Tuning a nanobody against a bacterial polyketide cyclase family protein

The surface this nanobody covered was a patch of beta strands, with a helix and some loops at its edges, where small hydrophobic side chains lay among charged ones. It belonged to a polyketide cyclase / dehydrase and lipid transport protein from Actinoalloteichus hymeniacidonis. Structures and outcomes alike were computed rather than measured, with each change judged by its predicted effect on the interface.

Target sequence, possibly one domain of the protein: MSAVARVPALWMSEVGGHQTDVWVSAAKRMDGWRVRIEGGHLVAGIVSAEVFPADALELSTAVGSGGRLVVAGRHLGEHRAVRVDRPAYDLEIAMLAGGDLLGRWLVRPEFLATLAGLLRRAASALDAREATT

Starting nanobody: QVQLVETGGGLVQAGGSLRLSCAASGNISRFLEMGWYRQAPGKQRELVAAIYRRGNLEYADSVQGRFTISRDNAKNAVYLQMNSLTPEDTAVYFCNAFVAPVRSPDTVYDYWGQGTQVTVSS

The predicted pose of the binder on its target:
């Protein structure tokens, strides 16, 4: 259980963008904790992926530096890749699976420090828990 | 294009051990994840164990503590050590690789081996 935190984002379809959010939260699994990343999607409602805390830290670094990074994760047992990239002004987040683009979100530069912080805090809190056991 | 070849399957008595190997044709240090899945007759394919690019591990609850996945980047291979085997572990075991092209924004690929049979007799 942890607070749901978000940044504004634009979900991108072939015909344009739709205002939504990207959320970062903790997700409990039987074998430990994950960081859940979710994006609003006009058709699917929400698209989610859970990644290891260490991968969330790498995503946080990529968000802060404008670098490109792809990490593996899962949702409901199925593979999902999370990609961040900054090919232009906005940061792009994509979720991918099985030859499909599940969703693509643009995050404006003024929210990138916040997003990186959300990823780092979620991953670091879970890492601290693992260290005490 | 990635080719995966599994070896090490066979017949073993309950309580025994087997070690599966999966050799890959691509550079596994760049894959997002490699793993072992299994499929018993009449059942859906299920994840057994996975190793992620950064080294994180994932195991099915039913094999936790008995099976160990490992990776050797120099040999470009992934292994599954299976101990304390029971007849419930009988299945075809498949190697999987999950790969993202560096510049393709629209896809990721799963590659599968042809599978190796593991049979555990009582």
């Amino acid at each position: 259980m942890s607070a749901v935190a978000r940044v504004p984002a634009l979900w991108m379809s072939e015909v344009g963008g739709h205002q939504t959010d990207v959320w970062v939260s903790a997700a409990k699994r039987m074998d430990g904790w994950r960081v859940r990343i979710e994006g609003g999607h006009l058709v699917a409602g929400i698209v989610s992926a859970e990644v290891f805390p260490a991968d969330a830290l790498e995503l946080s670094t990529a968000v802060g530096s404008g670098g490109r990074l792809v990490v593996a994760g899962r949702h409901l047992g199925e593979h999902r890749a999370v990609r961040v990239d900054r090919p232009a002004y906005d940061l792009e987040i994509a979720m991918l699976a099985g030859g499909d683009l599940l969703g693509r979100w643009l995050v404006r530069p003024e929210f990138l420090a916040t997003l990186a912080g959300l990823l780092r805090r979620a991953a670091s809190a879970l890492d601290a828990r693992e260290a005490t056991t | 294009q990635v080719q995966l070849v599994e070896t090490g399957g066979g017949l073993v008595q309950a309580g025994g051990s087997l070690r599966l190997s999966c050799a890959a044709s691509g550079n596994i240090s760049r894959f997002l994840e490699m793993g072992w899945y299994r499929q018993a007759p009449g059942k859906q394919r299920e994840l057994v164990a996975a190793i992620y690019r950064r080294g994180n591990l994932e195991y099915a609850d039913s094999v936790q503590g008995r099976f160990t996945i490992s990776r050797d980047n120099a040999k470009n291979a992934v292994y599954l050590q299976m101990n304390s085997l029971t007849p419930e572990d009988t299945a075809v075991y498949f190697c999987n690789a999950f790969v993202a092209p560096v510049r393709s924004p629209d896809t990721v690929y799963d590659y599968w081996g042809q599978g190796t049979q593991v049979t555990v007799s009582s």

Numbering runs sequentially along each chain and follows no antibody scheme. Each candidate was built on and compared with the best design so far, called the reference, which at first was the starting nanobody.

1. Leu32Gly removed a CDR1 side chain that rested against target Val70 and Ala72. The modelled interface deteriorated sharply, and the nanobody could no longer be placed with confidence. Glycine probably left that hydrophobic spot uncovered, and it may also have loosened the loop.

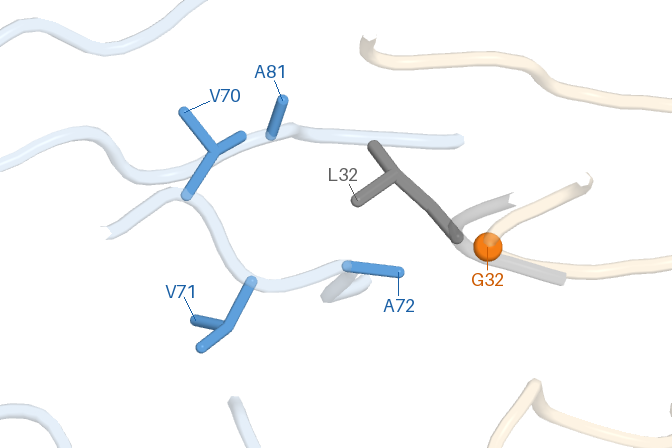
Leu32Gly near target Val70, Ala72 and Ala81, with the old side chain in gray, the new one in orange and target residues in blue. Throughout, dashed lines are the polar contacts of just the one model drawn; the description keeps to bonds found in a majority of the models.

2. Glu58Arg in CDR2 came with Asn96Gln in CDR3. The binder's Glu58 had formed salt bridges with target Arg29 and Arg74, though it also lay near the like charge of target Asp31, while Asn96 only grazed target His79. This candidate was expected to be a much weaker binder. No reliable pose emerged. An arginine facing arginines would plausibly be repelled, but the effects of the two changes could not be separated.

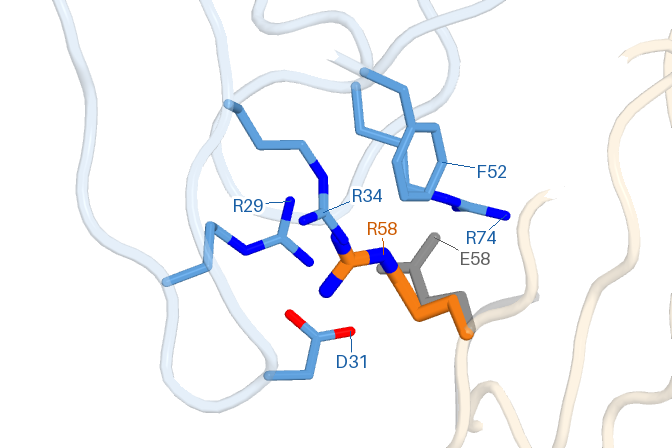
Glu58Arg, overlaid on the reference's pose, among target Arg29, Asp31, Arg34 and Arg74.

3. Glu33Ser shortened a CDR1 residue that made a salt bridge with target Arg74 and both touched and hydrogen-bonded to target His79. The modelled interface improved, and this became the reference. Ser33 hardly reached the histidine, while the binder's Glu58 now lay against target Arg74. The lost contacts do not explain a gain. Possibly one glutamate was enough for that arginine, and burying another cost more than it returned.

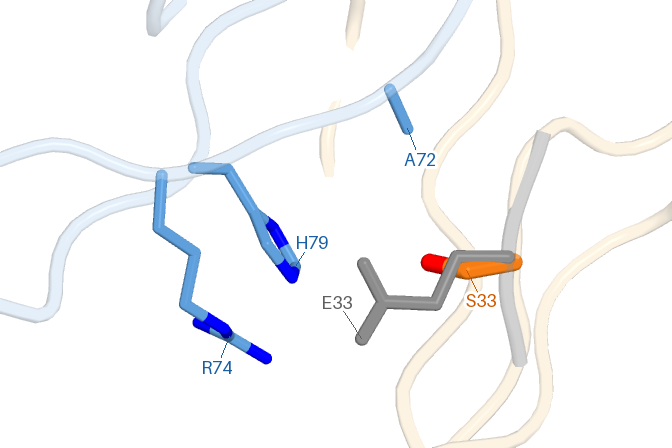
Glu33Ser beside target Ala72, Arg74 and His79.

4. Asn96Val put a branched hydrophobic residue at the base of CDR3, where the asparagine had only marginal contact with target His79. The prediction was for a far weaker binder, with no dependable placement. So light a contact does not account for this, and the asparagine may instead have supported the shape of the loop.

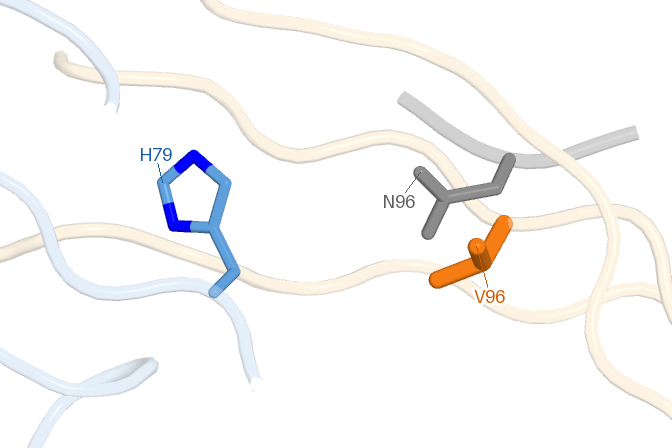
Asn96Val next to target His79.

5. Arg53Trp and Asn56Tyr brought two aromatic rings into CDR2. Arg53 had hydrogen-bonded to the backbone of target Val70, and Asn56 had leaned on target Phe52. The modelled interface deteriorated badly. Tyr56 kept that neighbour and also reached target Ala54 and Asp55, but Trp53 found no lasting partner. Losing the backbone hydrogen bond may have been the cost, although the bulk of either ring could also have contributed.

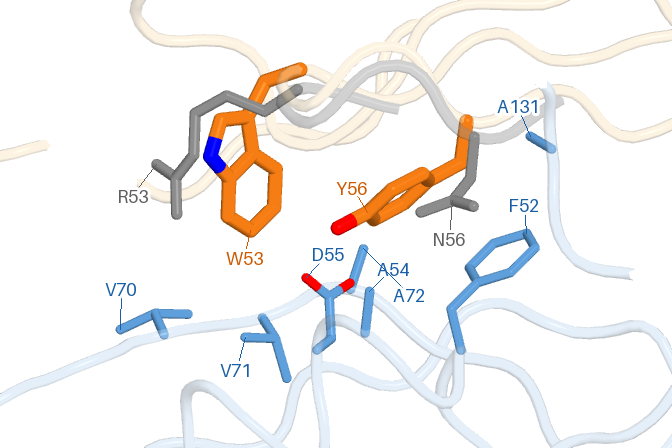
Arg53Trp and Asn56Tyr with target Phe52, Ala54, Asp55 and Val70.

6. Phe98Tyr and Asp110Thr both altered CDR3. Phe98 had sat against target Ala72, His79, Arg80 and Ala81, and Asp110 had hydrogen-bonded to the same histidine. Much weaker binding was predicted. Tyr98 nevertheless kept the ring's contacts and added hydrogen bonds to the backbone of target Ala81 and Gly98, and the binder's Asn96, Pro105 and Asp106 gained contacts too. Against that, Thr110 lost the hydrogen bond, and the binder's Val108 came away from target Leu96 and Ala97. The loop seems to have rearranged at a net cost, for which either change could have been responsible.

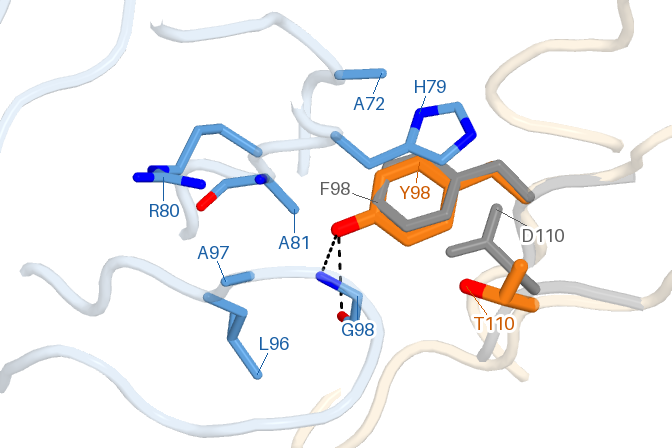
Phe98Tyr and Asp110Thr with target His79, Ala81, Leu96, Ala97 and Gly98.

7. Phe98Gln, made alone, exchanged the ring lying on target Ala72, His79, Arg80 and Ala81 for a flexible amide. The modelled interface deteriorated greatly, leaving the pose uncertain. This suggested that the patch needed a broad nonpolar face, which glutamine could not supply.

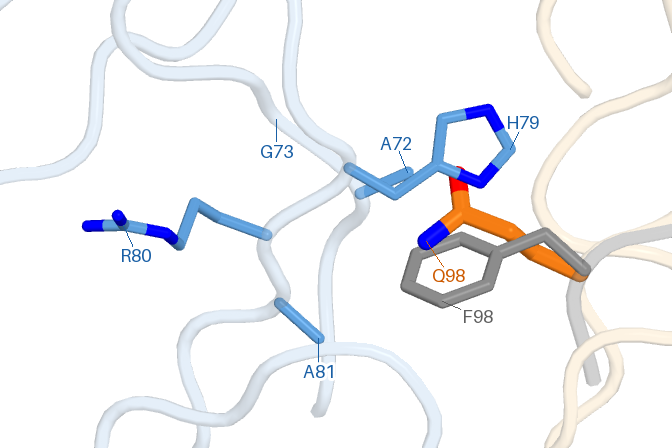
Phe98Gln against target Ala72, His79, Arg80 and Ala81.

8. Arg54Ser and Leu57Ile were paired in CDR2. Arg54 had formed salt bridges with Asp55 and Glu58 of the target's helix, and Leu57 had just brushed target Phe52. The modelled interface was essentially unchanged, so the reference stayed. Ser54 made only faint contact with target Asp55, and Ile57 was as peripheral as the leucine. The salt bridges were apparently worth little, as often happens where water competes for the charges.

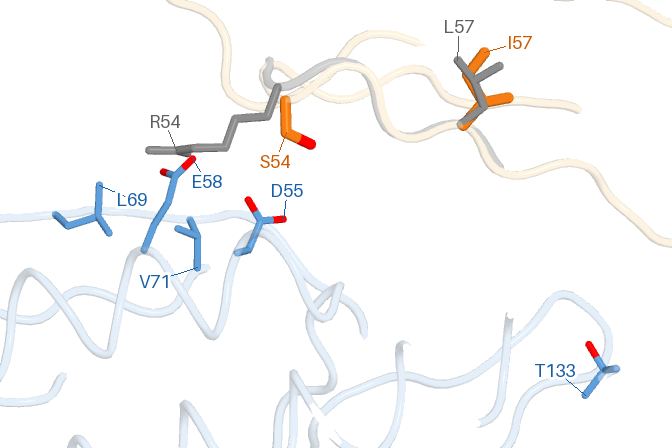
Arg54Ser and Leu57Ile with target Asp55, Glu58, Leu69 and Val71.

9. Arg54Tyr replaced the same arginine, the partner of target Asp55 and Glu58, with an aromatic residue. Expected binding stayed about level, and the change was not kept. The tyrosine settled against target Leu69 instead. With arginine, serine and tyrosine all accommodated, this looked like a permissive position.

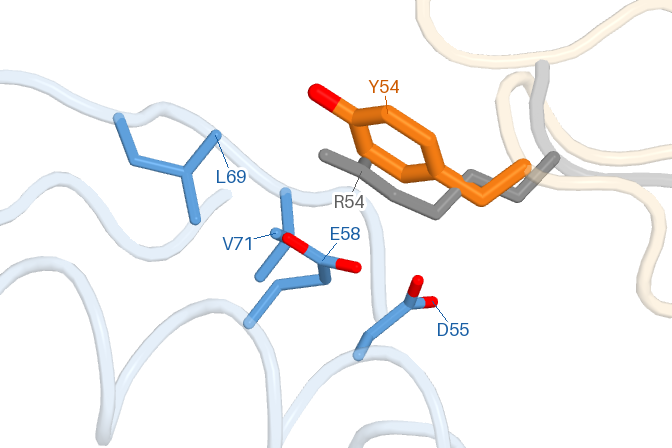
Arg54Tyr near target Asp55, Glu58 and Leu69.

10. Tyr52Phe, Asn56Tyr and Glu58Lys in CDR2 were combined with Pro105Gln in CDR3. The three original CDR2 residues all touched target Phe52. The binder's Tyr52 also met target Ala72 and hydrogen-bonded to target Arg74, its Glu58 paired with target Arg29, Arg34 and Arg74, and its Pro105 backbone bonded to target Arg83. The candidate was expected to be a far weaker binder and had no trustworthy pose. Charge reversal at binder position 58 was again a suspect, but any of the changes could have contributed.

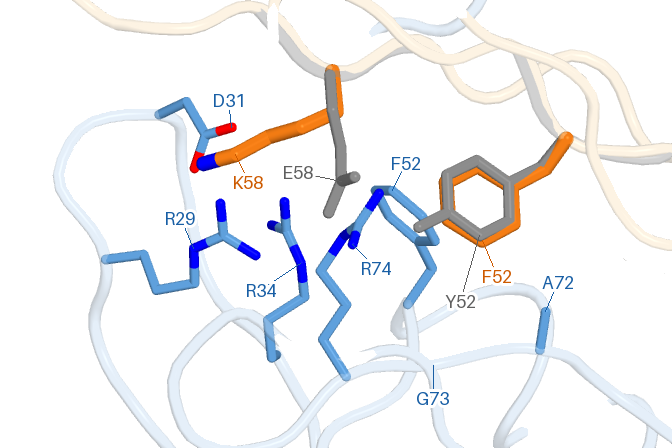
Glu58Lys and Tyr52Phe, overlaid on the reference's pose, with target Arg29, Arg34, Phe52 and Arg74.

11. Glu58Tyr changed only the binder glutamate that bridged to target Arg29, Arg34 and Arg74. A large deterioration of the modelled interface followed, and the nanobody's position became unclear. Tyrosine can stack against arginine but carries no negative charge. Together with the arginine and lysine candidates, this pointed to a need for an acidic residue opposite the basic cluster.

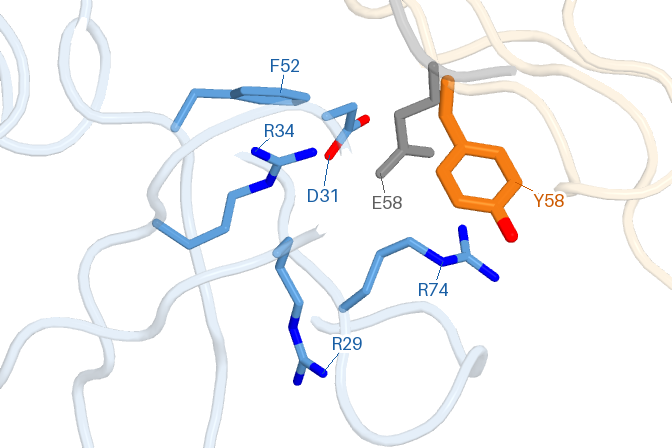
Glu58Tyr among target Arg29, Arg34, Phe52 and Arg74.

12. Asn96Arg placed a long, charged side chain where the asparagine had scarcely met target His79. Predicted binding was much weaker, with no convincing arrangement of the complex. Glutamine (in a pair), valine and arginine had now all fared poorly here. The contacts gave no reason, but the pattern fitted a tight structural site suited to a small polar residue.

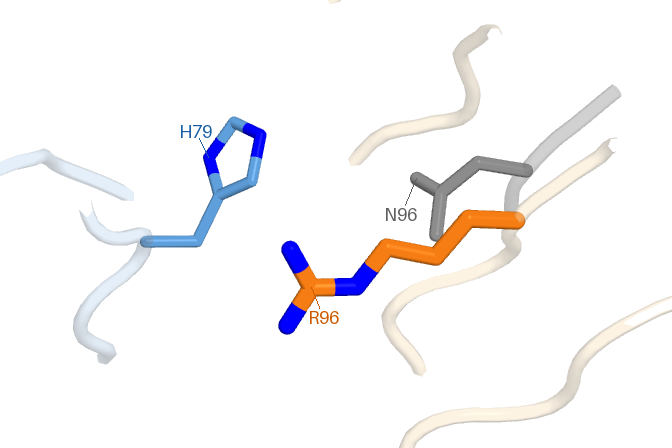
Asn96Arg next to target His79.

13. Val108His changed a CDR3 residue that nestled against target Ala81, Leu96 and Ala97 and shared a backbone hydrogen bond with target Gly99. The modelled interface deteriorated severely, and no pose could be trusted. The larger, more polar histidine probably fitted this hydrophobic spot badly and may have disturbed the backbone pairing too.

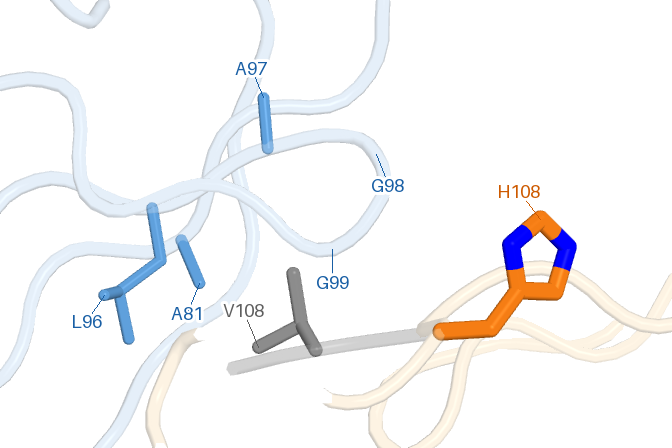
Val108His, overlaid on the reference's pose, with target Ala81, Leu96, Ala97 and Gly99.

14. Arg54Ser returned, this time with Ala100Val in CDR3. Arg54 had paired with target Asp55 and Glu58, and Ala100 had only just reached target Val70. The candidate was expected to be a stronger binder, and both changes entered the reference. Val100 now sat against target Val70, Ser54 lightly touched target Asp55, and the binder's Pro105 lost its backbone bond to target Arg83. Since the earlier candidate containing Arg54Ser had been neutral, fuller hydrophobic contact from valine was the likelier cause, though Ala100Val was never tried alone.

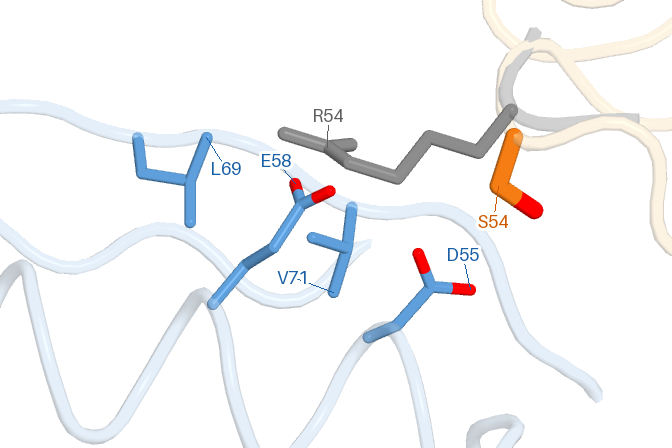
Arg54Ser near target Asp55, Glu58, Leu69 and Val71.

15. Asn56Ser in CDR2 accompanied Pro101Asp, Val102Pro and Pro105Leu in CDR3. Asn56 had rested on target Phe52, Pro101 and Val102 had no persistent target contact, and the Pro105 backbone in this reference bonded to target Arg68. The modelled interface improved, and all four changes were carried forward. Leu105 lay across target Arg68 and Val70, with its backbone bonded to target Arg83. Ser56 still touched target Phe52, while Asp101 and Pro102 found no steady partners. Elsewhere, Ser54 gained a hydrogen bond to target Asp55, and the binder's Ser33, Leu47 and Glu58 lost interactions with target His79, Arg74 and Arg29, respectively. The leucine's added contact is a plausible explanation, but a loop reshaped by the moved prolines is another, and no change was isolated.

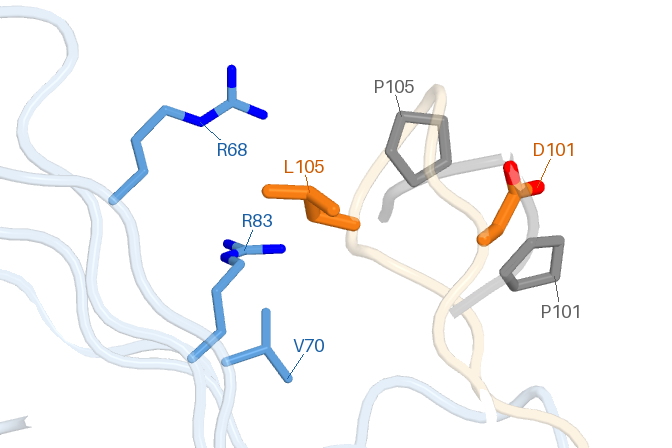
Pro105Leu and Pro101Asp with target Arg68, Val70 and Arg83.

16. Leu57Tyr in CDR2 came with Asp110Leu in CDR3. Leu57 had skimmed target Phe52, and Asp110 had hydrogen-bonded to target His79. A far weaker binder was predicted. Tyr57 remained marginal, Leu110 touched the histidine without bonding to it, and the binder's framework Tyr37 picked up a hydrogen bond to it. Loss of the aspartate's polar interaction would fit both this result and the one with Asp110Thr, although each involved a second change.

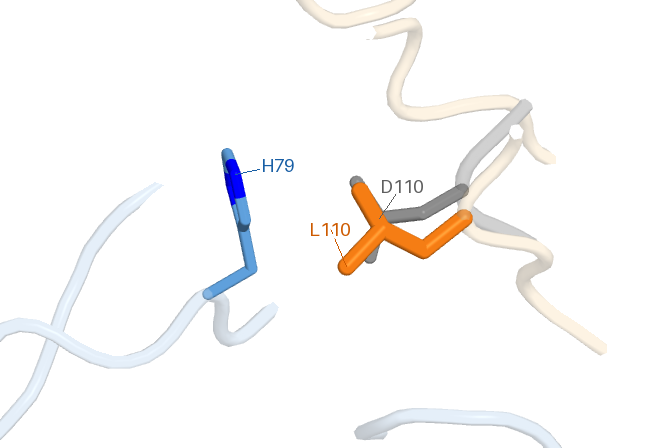
Asp110Leu beside target His79.

The best design overall was candidate 15, whose modelled interface was confidently predicted and greatly improved over the start. It carried Glu33Ser, Arg54Ser, Asn56Ser, Ala100Val, Pro101Asp, Val102Pro and Pro105Leu.

Final nanobody: QVQLVETGGGLVQAGGSLRLSCAASGNISRFLSMGWYRQAPGKQRELVAAIYRSGSLEYADSVQGRFTISRDNAKNAVYLQMNSLTPEDTAVYFCNAFVVDPRSLDTVYDYWGQGTQVTVSS

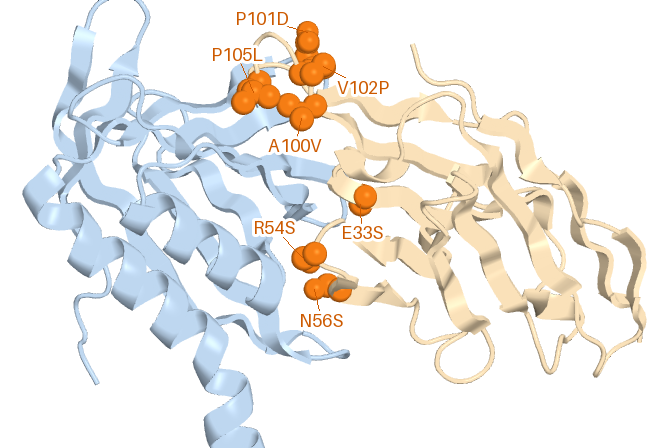
The whole final complex, with the target in pale blue, the binder in pale orange and side chains that differ from the start as orange spheres.

For this target, the predictions favored hydrophobic cover over the strands. Single changes gave the clearest support to the binder's Leu32 on target Val70 and Ala72, its Phe98 on the patch around target His79 and Ala81, and its compact Val108 beside target Leu96 and Ala97. Larger nonpolar side chains around target Val70, from binder Val100 and Leu105, were also part of improved candidates.

On the polar side, the predictions favored an acidic residue at binder position 58, facing target Arg34 and Arg74, and asparagine at binder position 96 despite its slight contact. With less certainty, because they were only changed in combination, they favored keeping the hydrogen bonds from binder Tyr52, Arg53 and Asp110 to target Arg74, the Val70 backbone and His79, respectively. Serine was preferred to glutamate at binder position 33, and position 54 tolerated varied side chains. The changes to avoid were those that removed or reversed the charge opposite the arginine cluster, or that stripped away the main hydrophobic side chains or made them polar. Extra hydrogen bonds and salt bridges were not by themselves a sign of stronger predicted binding.